User: A tryptophan sits on a helix at this site on the target, a YciI family protein from Microbacterium. What is set against it?

Target sequence: MRVALQYKPGTVPAERAAENVERLWAWLDQLRDRPEHVMTIALGDHRRIGRATVDSTPPGDFGFTVVDVDDIEGAVALTQGWPEFEWGGAVDVRPEVTP

Starting nanobody (VHH): QVQLQESGGGLVQAGGSLRLSCKASGITGYFWITTWYRQAPGKERELVALIFFYGQTNTVDSVKGRFTISRDNVQNTVYLEMNNLKPEDTAVYYCNAQRRPDSGSYWGQGTQVTVSS

Structure prediction before any mutation:
Amino acid sequence: MRVALQYKPGTVPAERAAENVERLWAWLDQLRDRPEHVMTIALGDHRRIGRATVDSTPPGDFGFTVVDVDDIEGAVALTQGWPEFEWGGAVDVRPEVTP
Amino acid sequence: QVQLQESGGGLVQAGGSLRLSCKASGITGYFWITTWYRQAPGKERELVALIFFYGQTNTVDSVKGRFTISRDNVQNTVYLEMNNLKPEDTAVYYCNAQRRPDSGSYWGQGTQVTVSS
Repeated sequence: MRVALQYKPGTVPAERAAENVERLWAWLDQLRDRPEHVMTIALGDHRRIGRATVDSTPPGDFGFTVVDVDDIEGAVALTQGWPEFEWGGAVDVRPEVTP
Repeated sequence: QVQLQESGGGLVQAGGSLRLSCKASGITGYFWITTWYRQAPGKERELVALIFFYGQTNTVDSVKGRFTISRDNVQNTVYLEMNNLKPEDTAVYYCNAQRRPDSGSYWGQGTQVTVSS
């Protein structure tokens, strides 16, 4: 089953910013080497297309990884050691809805 | 080739405002971190503010509430809005941009900010 790991940033102190990026990159590289890995995309700032009063997705998703796993708990296990947990970040684990 | 150019420095009276710009050329993506530093004569270079590729910012306590970092992705420019300037803000201001930790970083040439009393 395909599952999305959606990355929500924490609040990183300025003096830890370079170290945090290094740790995040290393963690992503290790995940990319796993057999479950399908794709990883780092995301920049969004442009919203729609009516001006629409307040939808929270700002600050900075990327996602799609993995192919046997069950949702397999995807949750792959989030272990994600560096932004230390800074109050999160990973949303969301299964694909198949047609 | 990636190049950074700072602008917007000058002479200003205490209590005044300036906006510094750091324009990047030779790139079509995001830097992971863009940072403003400053260096006063005879002092070590110090971090002032930074912005991550996903838009989160951090500003050091000494300028918090007075300085704001922001980004315009259409113009590939990072700004430092400086308000309520004080003589102790006098320095050469540098921008630094980093794509990955192991691929090095890029520095601008700096822009002088002088705040008179």

Model: The binder's W32 rests on that tryptophan, W25, and on nearby V21. Binder F53 and Y54 meet target F62, while framework R71 and N73 hold target D45. Numbering is sequential along each chain, with no antibody scheme. Every structure and binding effect here is computed, not measured.

User: With R100Y in the binder's CDR3, is binding tightened or loosened?

Model: Seemingly neither, in the prediction. Arginine only grazes target D29, whereas tyrosine hydrogen-bonds to it and lies against W25. Binder W32 gains target A42, but binder P101 leaves target E22, perhaps balancing things. The starting sequence remains the parent.

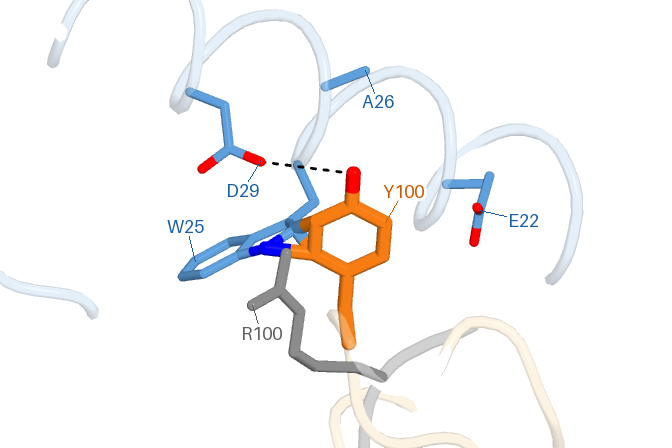
R100Y near target W25 and D29, with the old side chain gray, the new one orange and target residues blue. These views use one predicted model apiece and draw its polar contacts as dashes; the description keeps to bonds found in a majority of the models.

User: Describe I33F in CDR1 with Y54L in CDR2.

Model: Decline, predicted to be steep. I33 rests on target A17 and V21, and Y54 on target P9 and F62, but the new design cannot be placed reliably. Crowding at 33 or a lost ring at 54 could be responsible. Both changes are dropped.

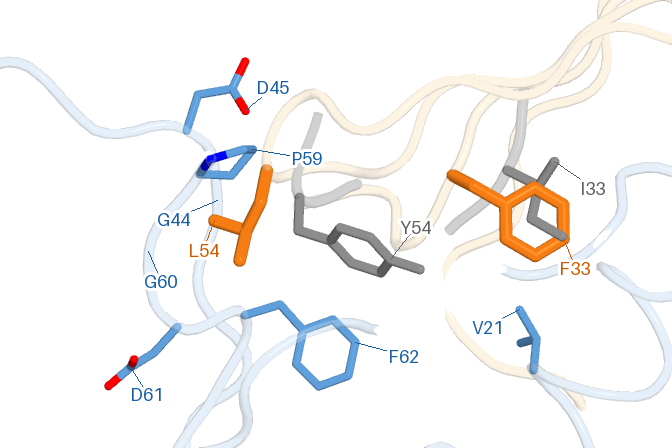
I33F and Y54L with target V21, D45 and F62.

User: Which way does I33L with F52Y in CDR2 shift affinity?

Model: Upward, as modelled. Leucine keeps target A17 and V21 and adds A18, suggesting a better fit to the helix. Tyrosine keeps V21 but gives up A17. Binder F53 gains target A42, while binder Y30 leaves target G44. The pair enters the parent sequence, sharing the credit.

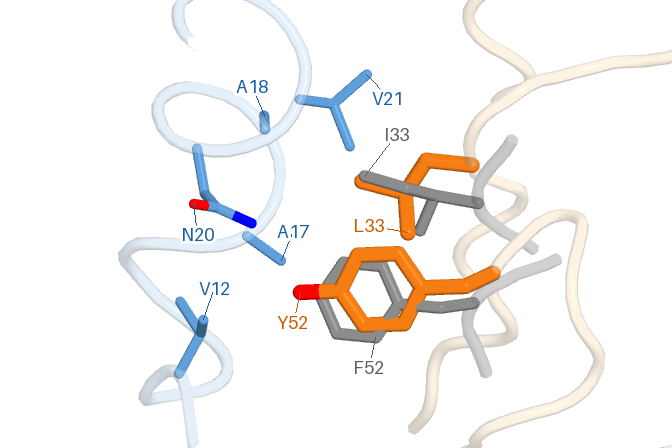
I33L and F52Y beside target A17, A18 and V21.

User: Is Y52L with R100I tolerated?

Model: No, predicted affinity falls. Leucine scarcely reaches target V21. In this parent R100 lies on target W25 and forms a salt bridge with D29, whereas uncharged isoleucine merely brushes W25. Neither change is kept.

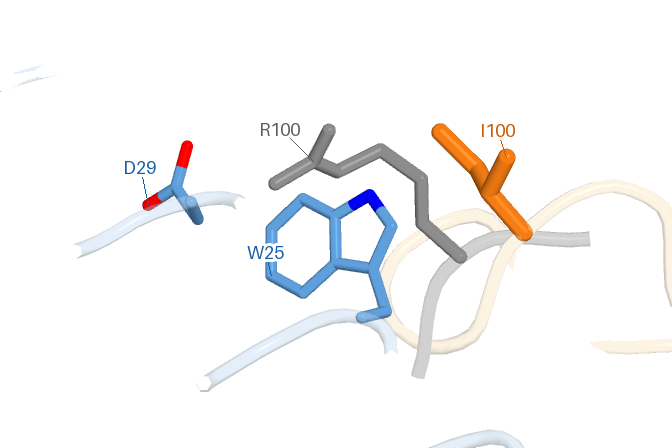
R100I near target W25 and D29.

User: Does L50M with Y52Q, both in CDR2, tighten or loosen binding?

Model: It loosens it, by the look of the model. Methionine adds target V12 to leucine's A14 and A17, and glutamine trades the ring's contact with V21 for a hydrogen bond to N20. New hydrogen bonds apparently cannot replace that nonpolar cover, and binder G55 loses its bond to target D45. The parent stands.

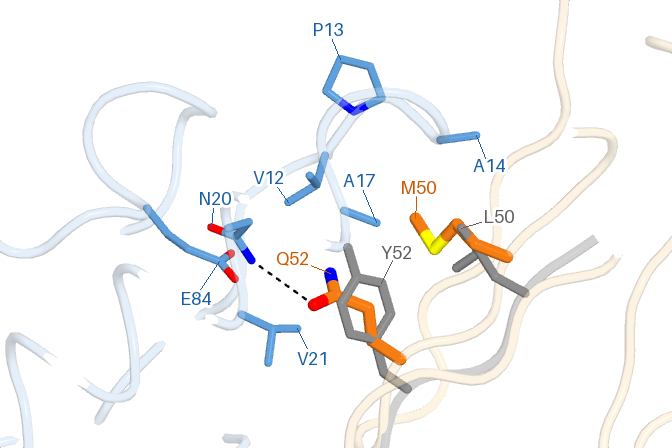
L50M and Y52Q among target V12, A14, A17, N20 and V21.

User: A verdict on L33I with F53H?

Model: Decline, as computed. Isoleucine loses target A18 and only skims A17 and V21. Histidine keeps target A42, but replaces phenylalanine's packing against L43 and F62 with hydrogen bonds to their backbone. Either loss of hydrophobic contact could matter, and both changes are discarded.

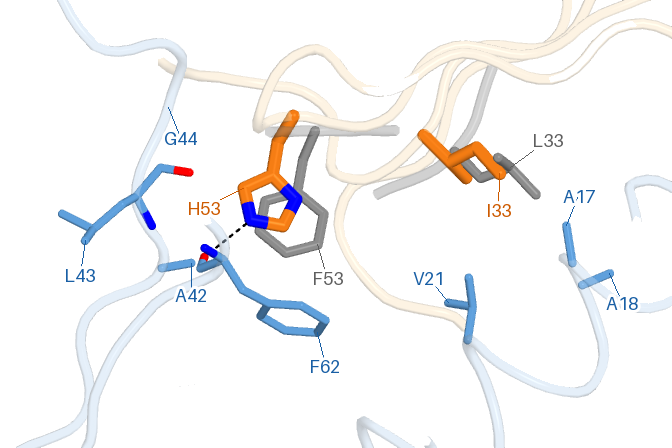
L33I and F53H with target A18, V21, L43 and F62.

User: Where do Q56L in CDR2 and Q98L in CDR3 send affinity?

Model: Upward, the prediction says. Position 56 stays peripheral, brushing target P59 instead of P9 and G10. Q98 hardly touches the target helix, but leucine settles onto A18 and V21, although binder L33 loses V21. That nonpolar fit is the likelier cause, though it is not isolated. Both join the parent sequence.

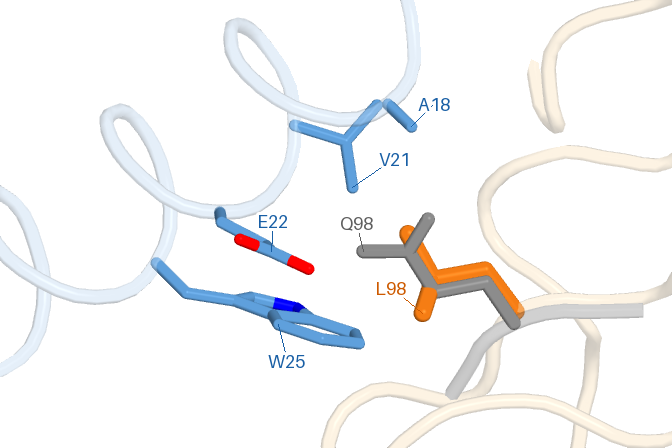
Q98L against target A18, V21, E22 and W25.

User: Is Y52L tolerated alone?

Model: No, modelled affinity drops sharply. Leucine retains little of the ring's contact with target V21. Binder W32, F53 and R100 also lose target L28, A42 and the D29 salt bridge respectively, so the ring may steady the wider interface. Tyrosine stays.

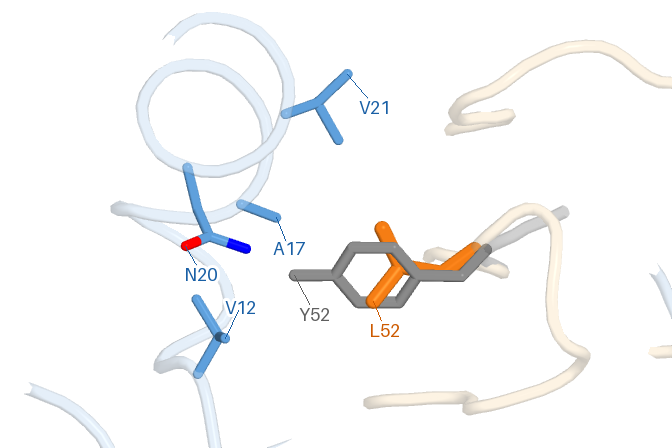
Y52L near target A17, N20 and V21.

User: With Y54F and, in CDR3, P101T, is binding tighter or looser?

Model: Looser, in the model. Phenylalanine keeps tyrosine's partners, target P9 and F62. Threonine loses proline's faint touch on target W25, and binder W32 leaves target L28. These small differences do not clearly explain the result. The parent is unchanged.

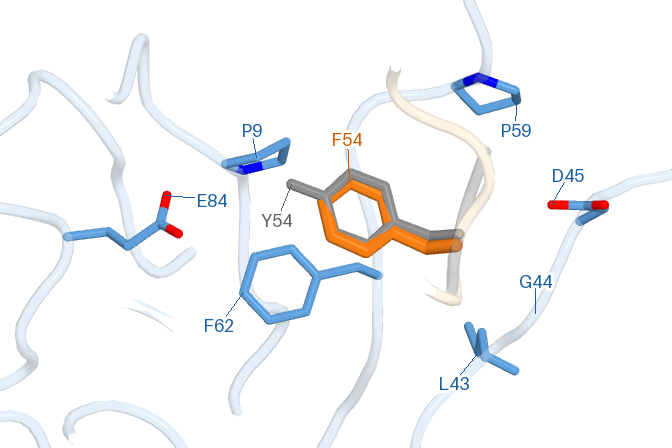
Y54F near target P9, F62 and E84.

User: What is the effect of R100Y with S103G?

Model: None, as predicted. Arginine pairs with target D29 but sits near the positive R32. Tyrosine hydrogen-bonds to both and still covers W25. Binder position 103 has no lasting contact either way, and target V21 passes from binder L98 to L33. The pair is not adopted.

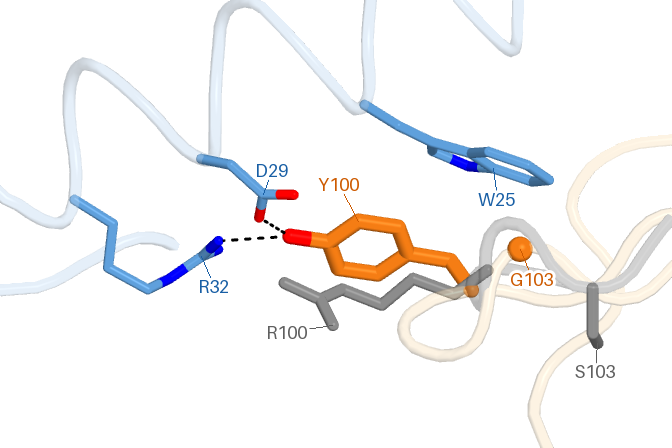
R100Y and S103G with target W25, D29 and R32.

User: Which direction does L50W move affinity?

Model: Far downward, by prediction. Leucine fits against target A14 and A17, while the tryptophan design finds no dependable binding position. The large ring probably lacks room beside those alanines. Leucine stays.

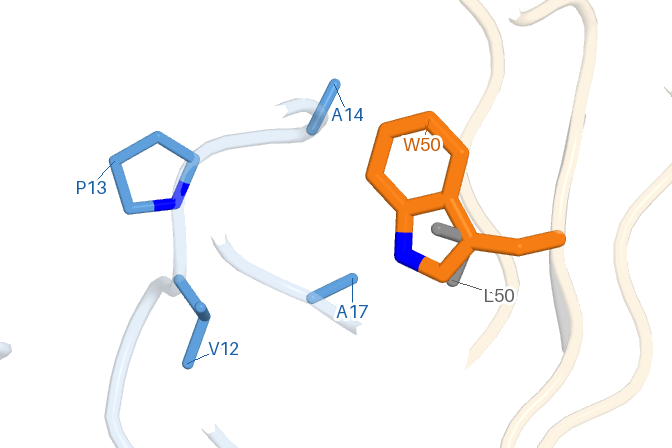
L50W beside target V12, P13, A14 and A17.

User: Is Y30V with L33D tolerated in CDR1?

Model: No, the computed loss is large, and no trustworthy complex emerges. Y30 only grazes target A42, but L33 sits on A17 and A18. Burying a charge against alanines is the likelier problem. Neither change is retained.

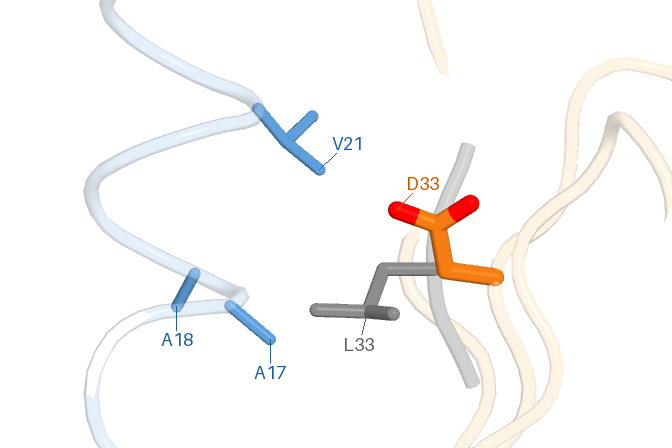
L33D facing target A17, A18 and V21.

User: Does R100Y alone tighten or loosen the current parent's binding?

Model: It tightens it, in the prediction. Tyrosine again covers target W25 and hydrogen-bonds to D29 and R32, plausibly relieving charge repulsion, though binder W32 loses target L28. Its earlier neutral results came with another parent or with S103G, so context seems to matter. Y100 enters the parent sequence.

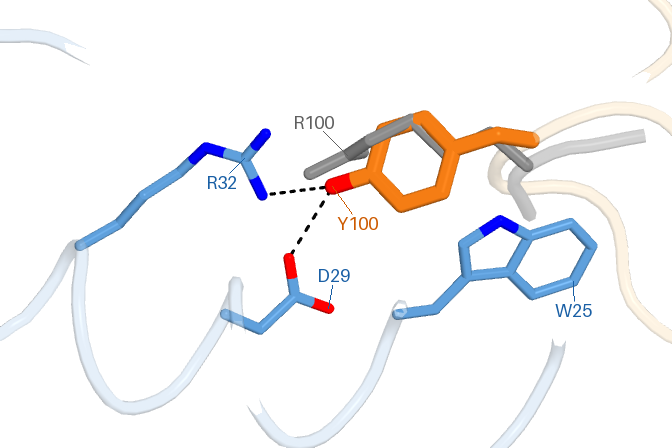
R100Y against target W25, D29 and R32.

User: A verdict on Y30G with F31L?

Model: Improvement, as modelled. Neither position holds the target before or after, but neighbouring binder W32 gains target L24. Smaller side chains may let CDR1 settle differently, an indirect explanation at best. Both are carried forward.

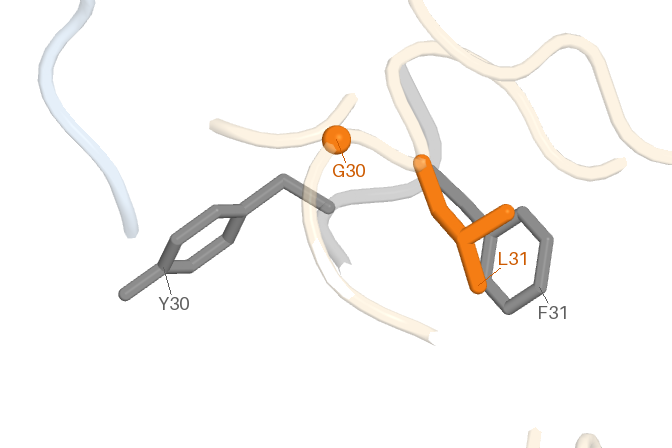
Y30G and F31L, with no target residue close enough to draw.

User: How do N58D in CDR2 and D102G in CDR3 shift affinity?

Model: Downward, by computation. Aspartate keeps target A14 but lacks the amide NH that asparagine can offer the V12 backbone, and that bond disappears. Glycine loses a light touch on target W25, and binder L33 leaves target V21. The blame cannot be divided, and the parent stands.

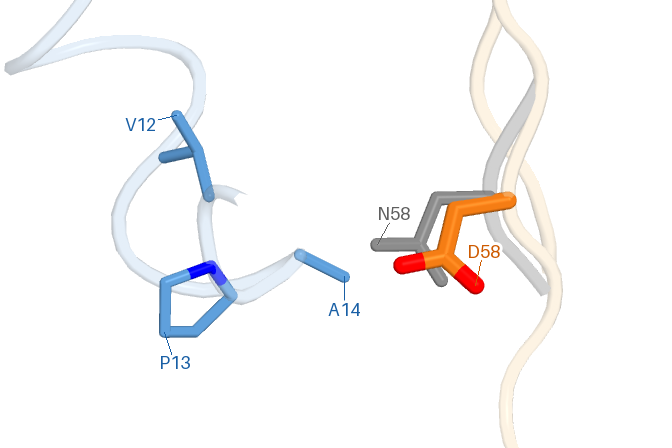
N58D near target V12, P13 and A14.

User: Is Y52I with L56I tolerated?

Model: No, predicted affinity falls a long way. I52 hardly reaches target V21, and I56 loses leucine's slight contact with target P58. Binder W32 and L98 lose target L24 and V21 respectively. This resembles Y52L, pointing to the missing ring. Both changes are dropped.

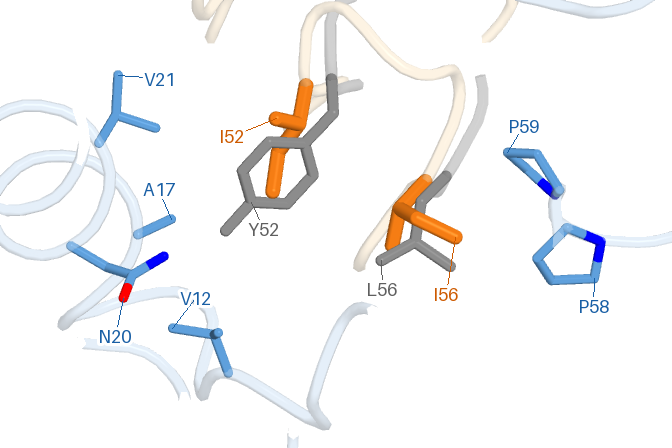
Y52I and L56I with target N20, V21, P58 and P59.

User: With L50P and N58D, is binding tightened or loosened?

Model: Neither, going by the model. Proline keeps leucine's contacts with target A14 and A17. Aspartate bonds to the backbone of A14 instead of V12, and binder Y52 gains target A17 and a hydrogen bond to N20, perhaps compensating. The parent sequence is retained.

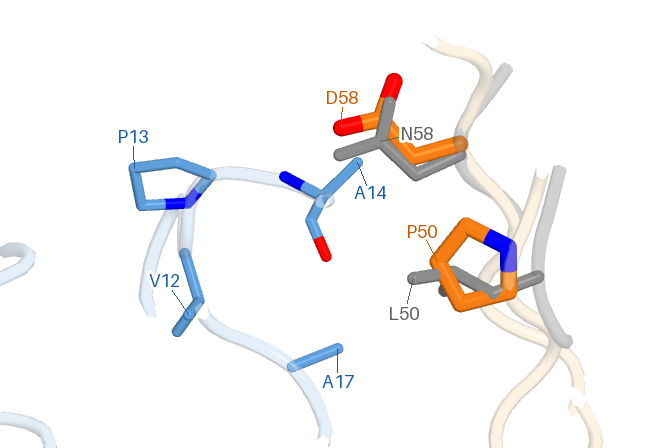
L50P and N58D beside target V12, A14 and A17.

User: Which design comes out best overall?

Model: The one carrying Y30G, F31L, I33L, F52Y, Q56L, Q98L and R100Y. It is predicted to bind far better than the start, with a confidently modelled interface.

Final sequence: QVQLQESGGGLVQAGGSLRLSCKASGITGGLWLTTWYRQAPGKERELVALIYFYGLTNTVDSVKGRFTISRDNVQNTVYLEMNNLKPEDTAVYYCNALRYPDSGSYWGQGTQVTVSS

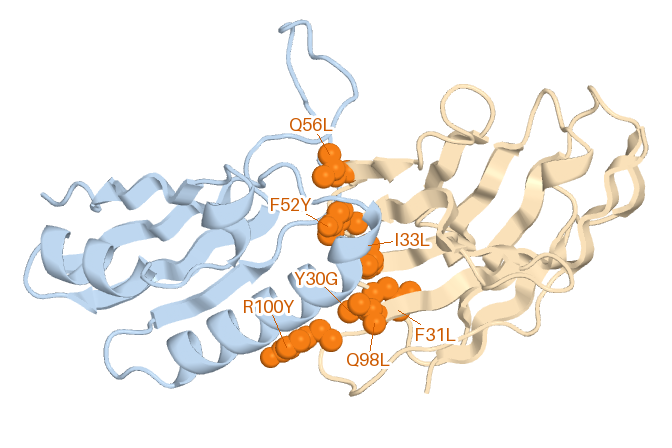
The final complex, with the target pale blue, the binder pale orange and side chains that differ from the start as orange spheres.

User: What does this target want from a binder?

Model: The predictions favor nonpolar cover along the target helix from A14 to W25. Binder W32, L33 and L98 supply it around target V21, helped by an aromatic ring at 52. Binder position 50 suits a modest nonpolar side chain. At 100, tyrosine can span target W25, D29 and R32, though its benefit depends on context.

Binder F53 and Y54 cover the target patch around F62. Around them, binder G55, R71 and N73 hold target D45, and binder N58 bonds to the target's V12 backbone.

The predictions disfavor tryptophan at binder position 50 and losing the ring at 52. Less certainly, since these changes come in pairs, they disfavor charge or extra bulk at 33, histidine at 53 and replacing tyrosine at 54.